The binder covered a surface of the target, a DUF192 domain-containing protein, made of a helical stretch and several loops. Phenylalanines, methionines and a histidine lay there alongside arginines and lysines.

Target sequence: MRLVNESNGIELAADVKIADTFFSRFKGLMLTDSLPVGHGLYIQPCRSIHTFFMNYSIDVLYINENYEIVGADEQLEPAKMGKRYKGAYSVFELPEGTIMNTGTKVGHSIKLIK

Starting minibinder, 91 residues: MKTVEIKLKKVKEEDGPVAVVATLGDKEGALPIGDNPEEVTMEKVKDNARKLFGNVKFEEIGDDEVSATVNDPELAEELLEFLIELAEENQ

The predicted pose of the binder on its target:
């Protein structure tokens, strides 16, 4: 699936995987070596994340039920707890720098496209 | 400068995932990490604690358990609350 910022028309990721099972949701990106540019992980339901046992930094978008961005953690380093954002229902984990490089901001709307 | 002690233990329950259990006083939280205990060593556990807290003094308690003395009581409480809430979200 592709992730697009509807507010500015810019693609955030070309290949997003969905983590919606118990195992996939808690496992996330732990113990992986990288998250390549153009890839992403959508975790649903999910209100908060951590980077324990990760080997690289990521960007995190926190999404409400209407696919609006309610929070953003840029360059979240390994071994940290992500911030909590009111109204968060799900998250996108994206390569480090994606938020800045696409001009994505809290309040923007996003869309997953087949 | 105040310090607190967090116990960190790697556990494997028969019907559950491998987890790191953190204990601070009477609070206990668990972070599931997978099915394979060999993928996460106690050295990785200690390294993650150093990255989170900065300066940490470790004391080995057992083969899969360490005591971590940290200089940030508020962050230690935040970690335990985070882990407790994480477990509740997954029930």
């Amino acid at each position: 699936m592709r992730l697009v910022n509807e507010s500015n028309g810019i693609e955030l990721a070309a290949d997003v995987k969905i983590a919606d099972t118990f195992f996939s949701r808690f496992k996330g990106l732990m113990l992986t070596d990288s998250l390549p540019v153009g890839h992403g992980l959508y975790i649903q339901p999910c209100r908060s994340i951590h980077t324990f046992f990760m080997n690289y930094s990521i960007d995190v978008l926190y999404i409400n039920e209407n696919y609006e961005i309610v929070g953003a953690d840029e360059q979240l380093e390994p071994a940290k707890m992500g911030k909590r954002y009111k109204g968060a229902y799900s998250v996108f984990e994206l390569p480090e720098g994606t938020i800045m490089n696409t001009g994505t901001k809290v309040g923007h709307s996003i869309k997953l496209i087949k | 400068m105040k310090t607190v002690e967090i116990k960190l233990k790697k556990v494997k329950e028969e019907d559950g995932p491998v987890a790191v259990v953190a204990t601070l006083g009477d609070k206990e939280g668990a972070l599931p990490i997978g099915d394979n205990p060999e993928e996460v060593t106690m050295e990785k556990v200690k390294d993650n604690a150093r990255k989170l807290f900065g300066n940490v003094k470790f004391e080995e308690i057992g083969d899969d358990e360490v005591s971590a003395t940290v200089n940030d009581p508020e962050l230690a409480e935040e970690l335990l609350e985070f882990l407790i809430e994480l477990a509740e979200e997954n029930q």

Binder strand 3 lay against target F26, H50, F52 and F53, and binder helix 1 met target F52, F53, A79 and K80. Binder helix 2 ran from target M81, past H50, R84 and R47, to F22 and R25. All structures and binding outcomes here were computed, and none was measured. Each mutant was made from the best design so far, called the baseline.

## Mutant 1: L79F

Binder L79, in helix 2, rested against target F52 and M81. Compared with the baseline, L79F was predicted to be about equivalent. The phenylalanine met the same two residues, suggesting that either hydrophobic side chain could serve here. Elsewhere, contact with target L31 passed from binder V40 to I33. The change was not kept.

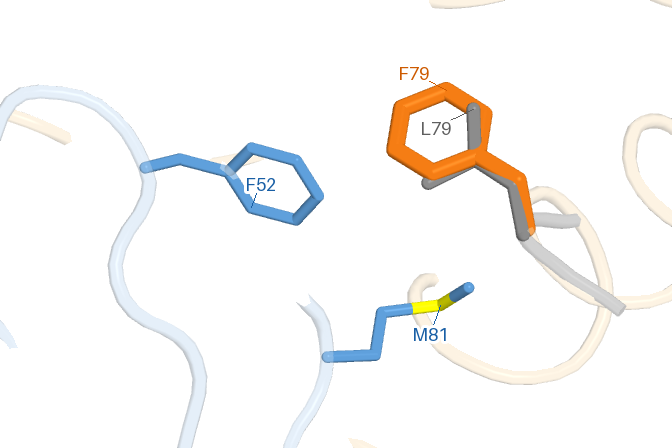
L79F is shown with the old side chain in gray, the new one in orange, and target F52 and M81 in blue. The close-ups each come from a single predicted structure, whose polar contacts are dashed; the text counts only contacts that most of the models share.

## Mutant 2: K44M

Binder K44, in helix 1, lay against target F53. The K44M form was predicted to perform better than the baseline and was carried forward. Methionine touched the same ring, so the gain may have come from replacing a charged side chain with a nonpolar one that is cheaper to bury beside an aromatic group.

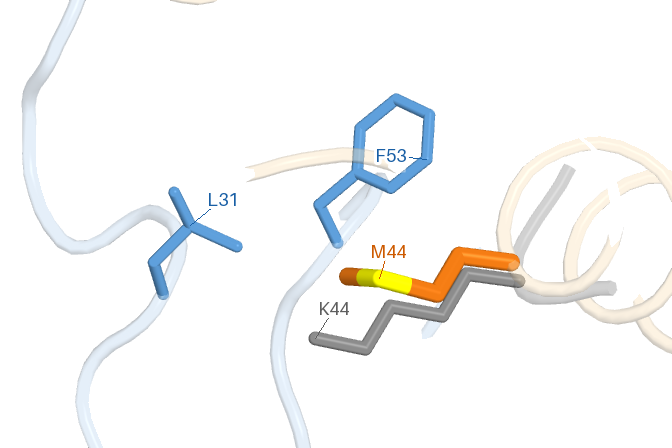
K44M is shown beside target L31 and F53.

## Mutant 3: I33V

Binder I33, in strand 3, also touched target F53. Introducing I33V left the predicted affinity about the same, and the baseline stood. Valine still reached that ring, so the extra methyl group of isoleucine seemed dispensable. Binder E39 lost contact with target L31 at no evident cost.

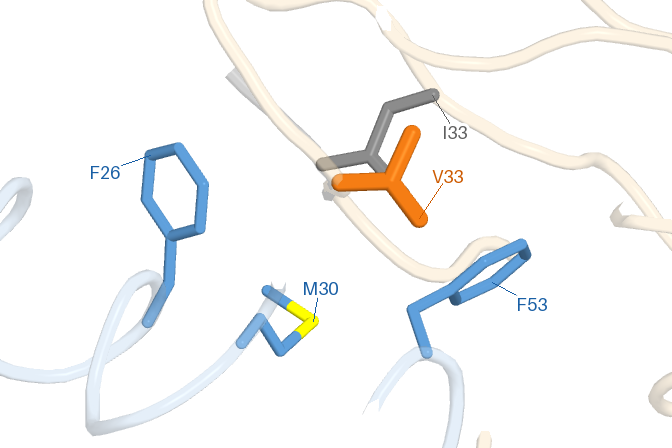
I33V is shown with target F26, M30 and F53.

## Mutant 4: P32M and F82A

Binder P32, in strand 3, touched target F26, while binder F82, in helix 2, sat against target S48, I49, H50 and M81. With P32M and F82A, the binder was modelled as a far looser partner, and both were dropped.

Methionine reached target F22 as well as F26, but alanine only grazed target M81. Binder P17 and V40 also lost contact with target F26 and L31, respectively. Removing the ring may have left a hollow, although this mutant could not separate the two changes.

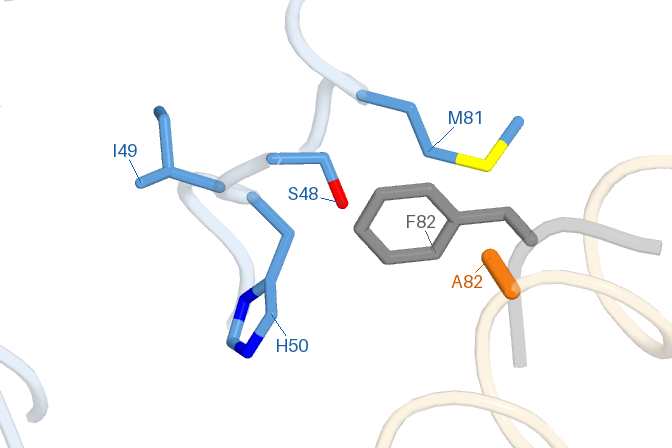
F82A is shown with target S48, I49, H50 and M81.

## Mutant 5: L79F and L86Y

In binder helix 2, L79 contacted target F52 and M81, whereas L86 only brushed target S48 and H50. Together, L79F and L86Y were predicted to stabilize the complex, and both joined K44M in the baseline.

Binder F79 kept the leucine's partners, while Y86 settled against target S48 and H50. Binder F82 gave up target S48, and binder P17 gained target F22. Tyrosine, with its ring and hydroxyl, plausibly suited a histidine and serine patch. L79F alone had been neutral on an earlier baseline, but L86Y was not tried alone, so the gain may have needed both.

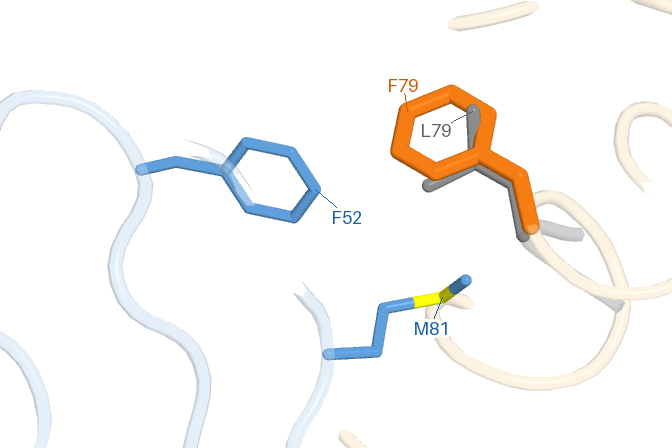
L79F is shown next to target F52 and M81.

## Mutant 6: L31A and V45L

Binder L31, in strand 3, lay on target H50 and F52, and binder V45, in helix 1, on target F53. When L31A and V45L were applied, predicted binding fell sharply, and neither was kept.

Alanine touched target F26 in place of the former partners, while the new leucine stayed on target F53. Binder P17 and P32 altered their contacts along the target helix, and the backbone hydrogen bond from binder I33 to target K27 disappeared. Lost packing at position 31, crowding at position 45, or both could have been responsible.

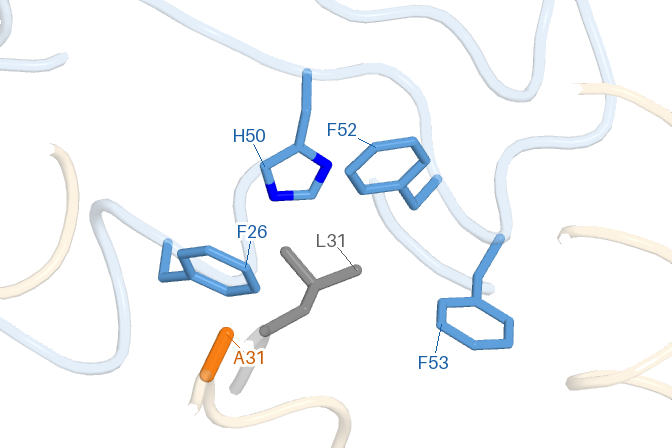
Binder L31A is shown with target F26, H50, F52 and F53.

## Mutant 7: F82V

The ring of binder F82 spanned target I49, H50 and M81. Relative to the baseline, F82V was predicted to be much weaker and was discarded. Valine reached only target M81. Binder Y86 and N90 gained contacts on the target helix, but binder P17 lost its own, and the hydrogen bond to target K27 was again absent. This single change suggested that the site needed a large side chain, consistent with the mutant containing F82A.

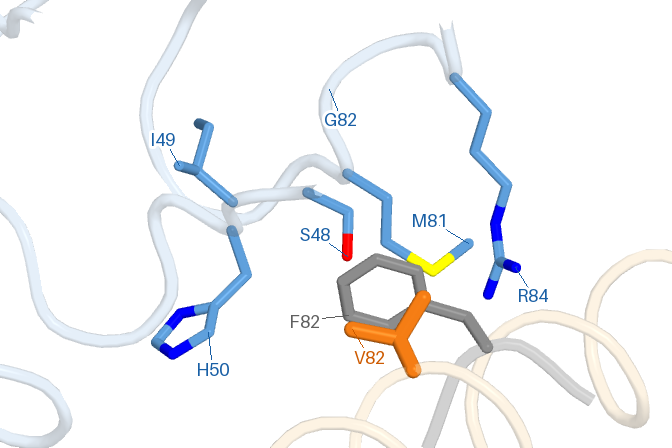
F82V is shown among target S48, I49, H50, M81, G82 and R84.

## Mutant 8: E78F and F79A

Binder E78 and F79, neighbours in helix 2, both touched target M81, and F79 also met target F52. The form carrying E78F and F79A was predicted to perform worse than the baseline and was set aside. Both new residues contacted target M81, but alanine fell short of target F52, and binder F82 traded target I49 for S48. A ring at position 78 may have been a poor substitute for one at 79, though neither change was isolated.

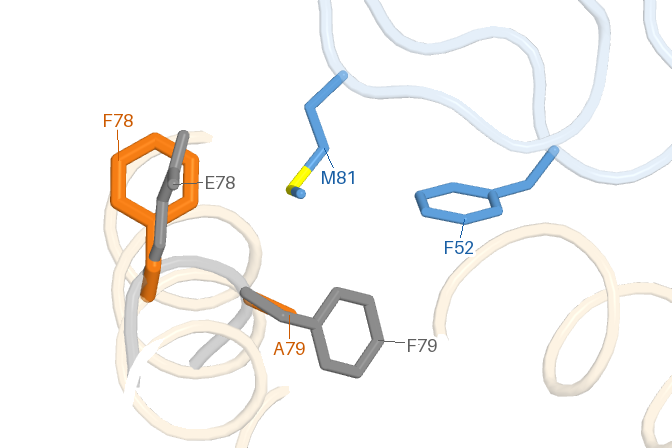
E78F and F79A are shown with target F52 and M81.

## Mutant 9: G34F and K51Y

Binder G34, in strand 3, skimmed target F23, F26 and K27. Binder K51, in helix 1, touched target A79 and made a backbone hydrogen bond to target K80. Introducing G34F and K51Y greatly lowered the predicted affinity, and both were rejected.

Tyrosine preserved the lysine's contacts, and phenylalanine lay against target F22, F23 and F26. Other contacts formed nearby, but binder P17 left the target helix and binder I33 lost its hydrogen bond to target K27. Bulk in place of glycine may have disturbed the strand's fit, although K51Y could also have contributed.

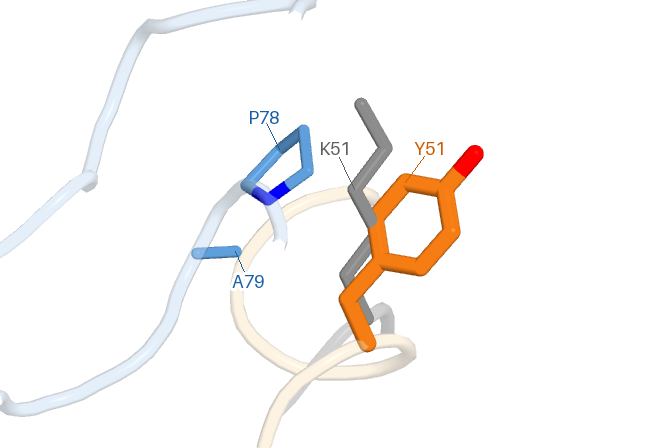
K51Y is shown beside target P78 and A79.

## Mutant 10: E85R

Binder E85, in helix 2, formed a salt bridge with target R84. With E85R, the binder was modelled as an essentially unchanged partner, so glutamate stayed. The new arginine still lay against target R84 despite their like charges. The bridge may have been worth little, as is common for ion pairs exposed to water.

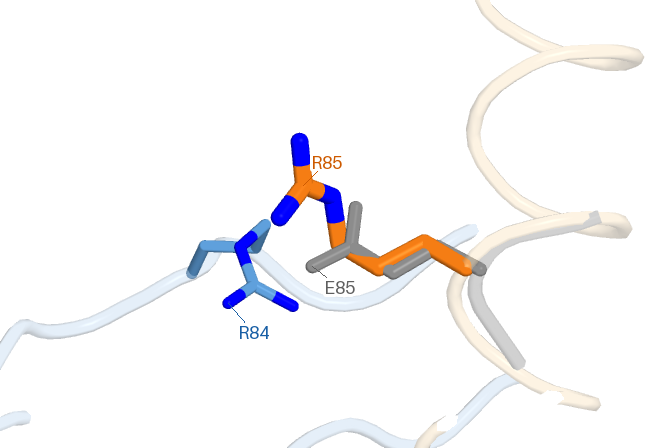
E85R is shown next to target R84.

## Mutant 11: D35T

Binder D35, in a loop, made only glancing contact with target F23. D35T left the computed stability of the complex about the same and was not adopted. Threonine sat more fully against that ring, but the added contact was apparently too minor to matter.

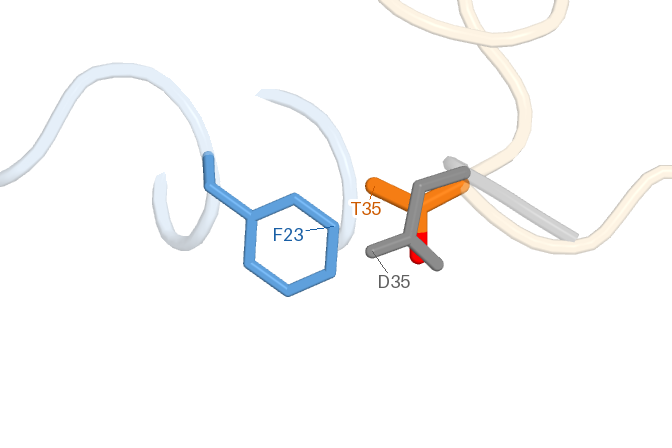
D35T is shown beside target F23.

## Mutant 12: E89R

Binder E89, late in helix 2, lay against target R47 and hydrogen-bonded to target S48. When E89R was applied, predicted binding went down, and the change was dropped. Arginine still touched target R47 but lost the hydrogen bond and brought positive charge close to target R47 and R84. Either effect could have contributed.

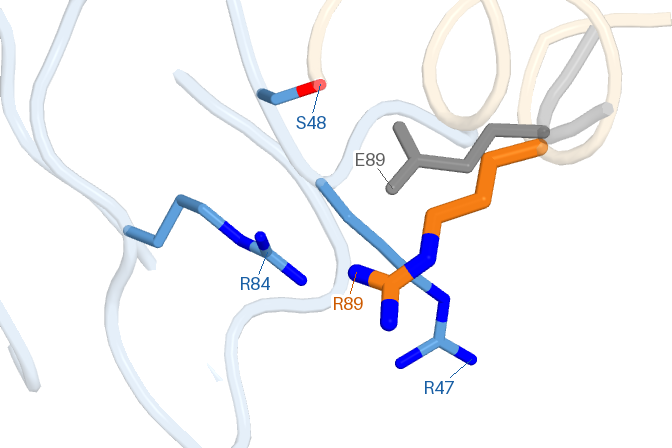
E89R is shown with target R47, S48 and R84.

## Mutant 13: E81Q

Binder E81, in helix 2, had no consistent contact with the target. Set against the baseline, E81Q was predicted to be roughly equivalent and was not kept. Glutamine likewise found no partner, probably explaining why removing the charge mattered little.

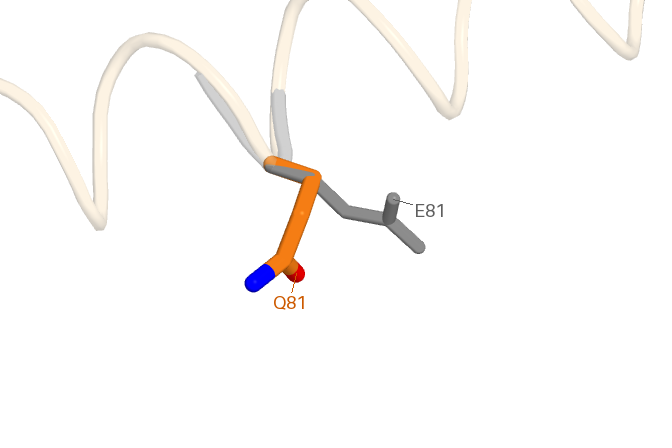
E81Q is shown with no target residue near enough to draw.

## Mutant 14: E89H

E89H replaced the binder glutamate that met target R47 and S48. This form was predicted to perform worse than the baseline, which was retained. Histidine stayed against target R47 but made no hydrogen bond to target S48. Because histidine is mostly neutral, repulsion alone seemed unlikely to explain both losses at this position.

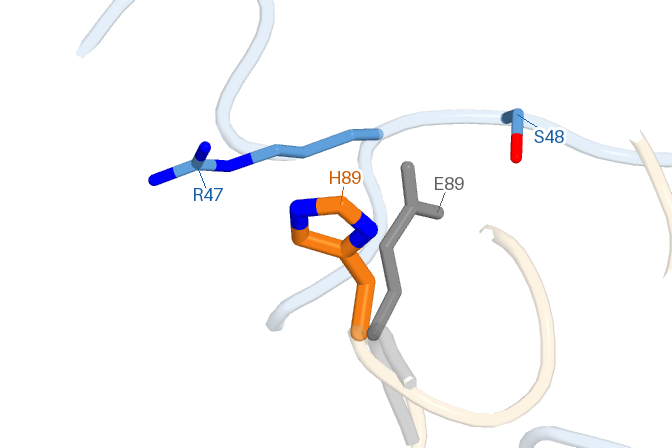
E89H is shown beside target R47 and S48.

## Mutant 15: E81R

E81R reversed the charge of binder E81, which lacked a lasting target partner. Introducing it kept the predicted affinity near that of the baseline, and it was not carried forward. Arginine also stayed clear of the target, so this position appeared indifferent to charge.

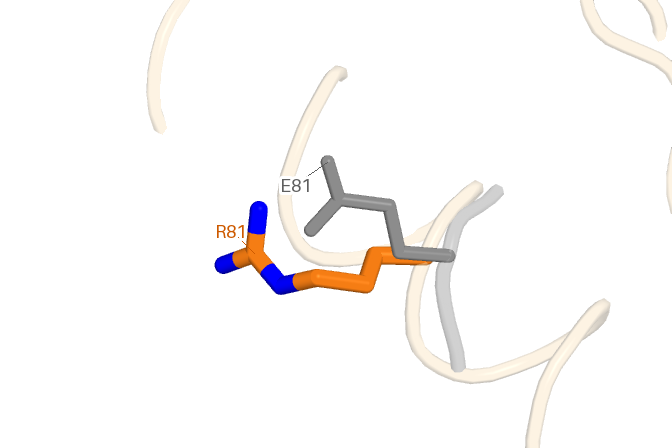
E81R is shown without target residues, none being close enough.

## Mutant 16: E89D

E89D shortened the acidic binder side chain that contacted target R47 and S48. The mutant was modelled as about as tight a partner as the baseline, which remained in place. Aspartate kept target R47 and exchanged the hydrogen bond for a salt bridge with target R84. Taken with E89R and E89H, this suggested that negative charge mattered more here than length or one particular bond.

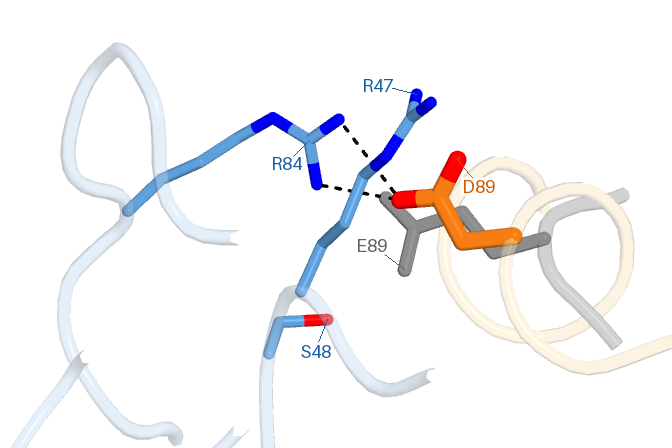
E89D is shown with target R47, S48 and R84.

## Mutant 17: L75R

Binder L75, in helix 2, lightly touched target M81. L75R was predicted to destabilize the complex and was discarded. Arginine placed its charge near target K80, making repulsion a likely cause. The hydrogen bond between binder I33 and target K27 was also lost.

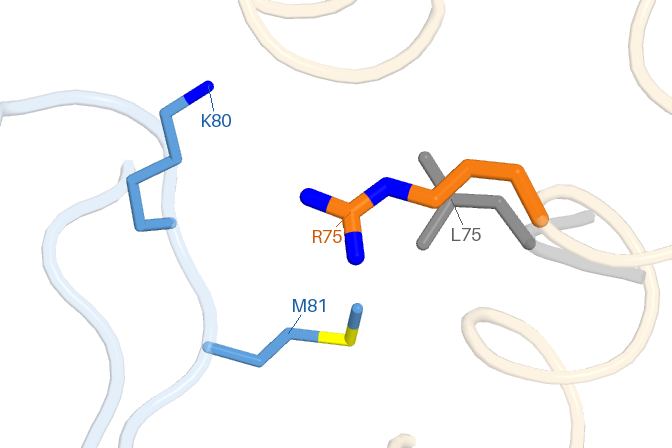
L75R is shown beside target K80 and M81.

## Mutant 18: N90L

Binder N90, at the end of helix 2, only grazed target F22 and R25 in the baseline. When N90L was applied, predicted binding went up, and the change was kept. Leucine nestled against target F22, R25 and F26, and the backbones of binder L90 and E89 both hydrogen-bonded to target R25. A nonpolar side chain probably suited the two aromatic rings better than an amide did, and may have helped seat the helix end.

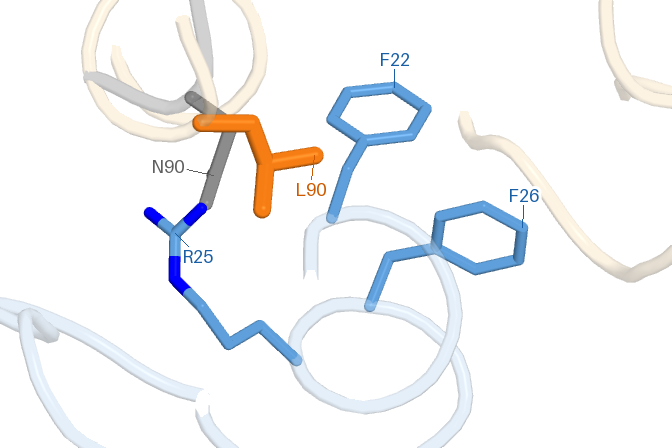
N90L is shown with target F22, R25 and F26.

## What the predictions favored

The best design carried K44M, L79F, L86Y and N90L. It was predicted to bind far better than the starting design, and its interface was modelled with confidence.

Final sequence: MKTVEIKLKKVKEEDGPVAVVATLGDKEGALPIGDNPEEVTMEMVKDNARKLFGNVKFEEIGDDEVSATVNDPELAEEFLEFLIEYAEELQ

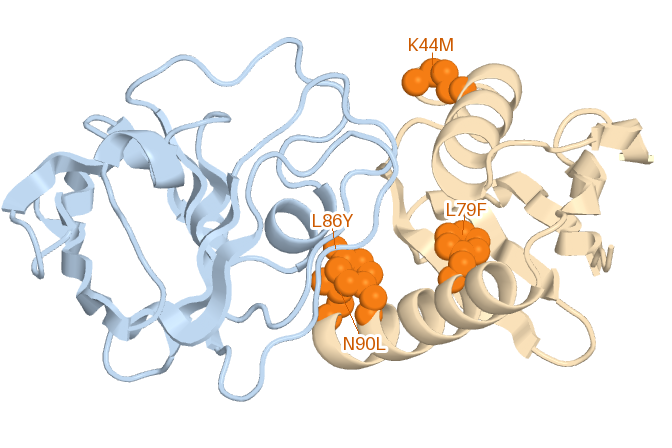
The final complex is shown with the target in pale blue, the binder in pale orange, and the side chains changed from the start as orange spheres.

The predictions favored large hydrophobic side chains along binder helix 2. The clearest cases were F82, spanning target I49, H50 and M81, and L90, against target F22 and F26. Binder F79 and Y86 were favored as a pair, covering target F52, M81 and H50. Around target F53, the preferred surface was largely nonpolar, with binder M44 joining V20, V40, V45 and either isoleucine or valine at 33. Binder L31 covered target H50 and F52, though its contribution was not isolated.

Among polar positions, the predictions favored glutamate or aspartate at binder 89, near target R47 and R84. Binder N48 and the backbones of I33 and K51 supplied further hydrogen bonds, while binder positions 35, 81 and 85 tolerated the changes tried.

The predictions argued against shrinking binder F82, removing the acid at 89, or placing arginine at 75 beside target K80. Less certainly, because the changes came in pairs, they disfavored alanine at binder 31 or 79 and a bulky ring at 34.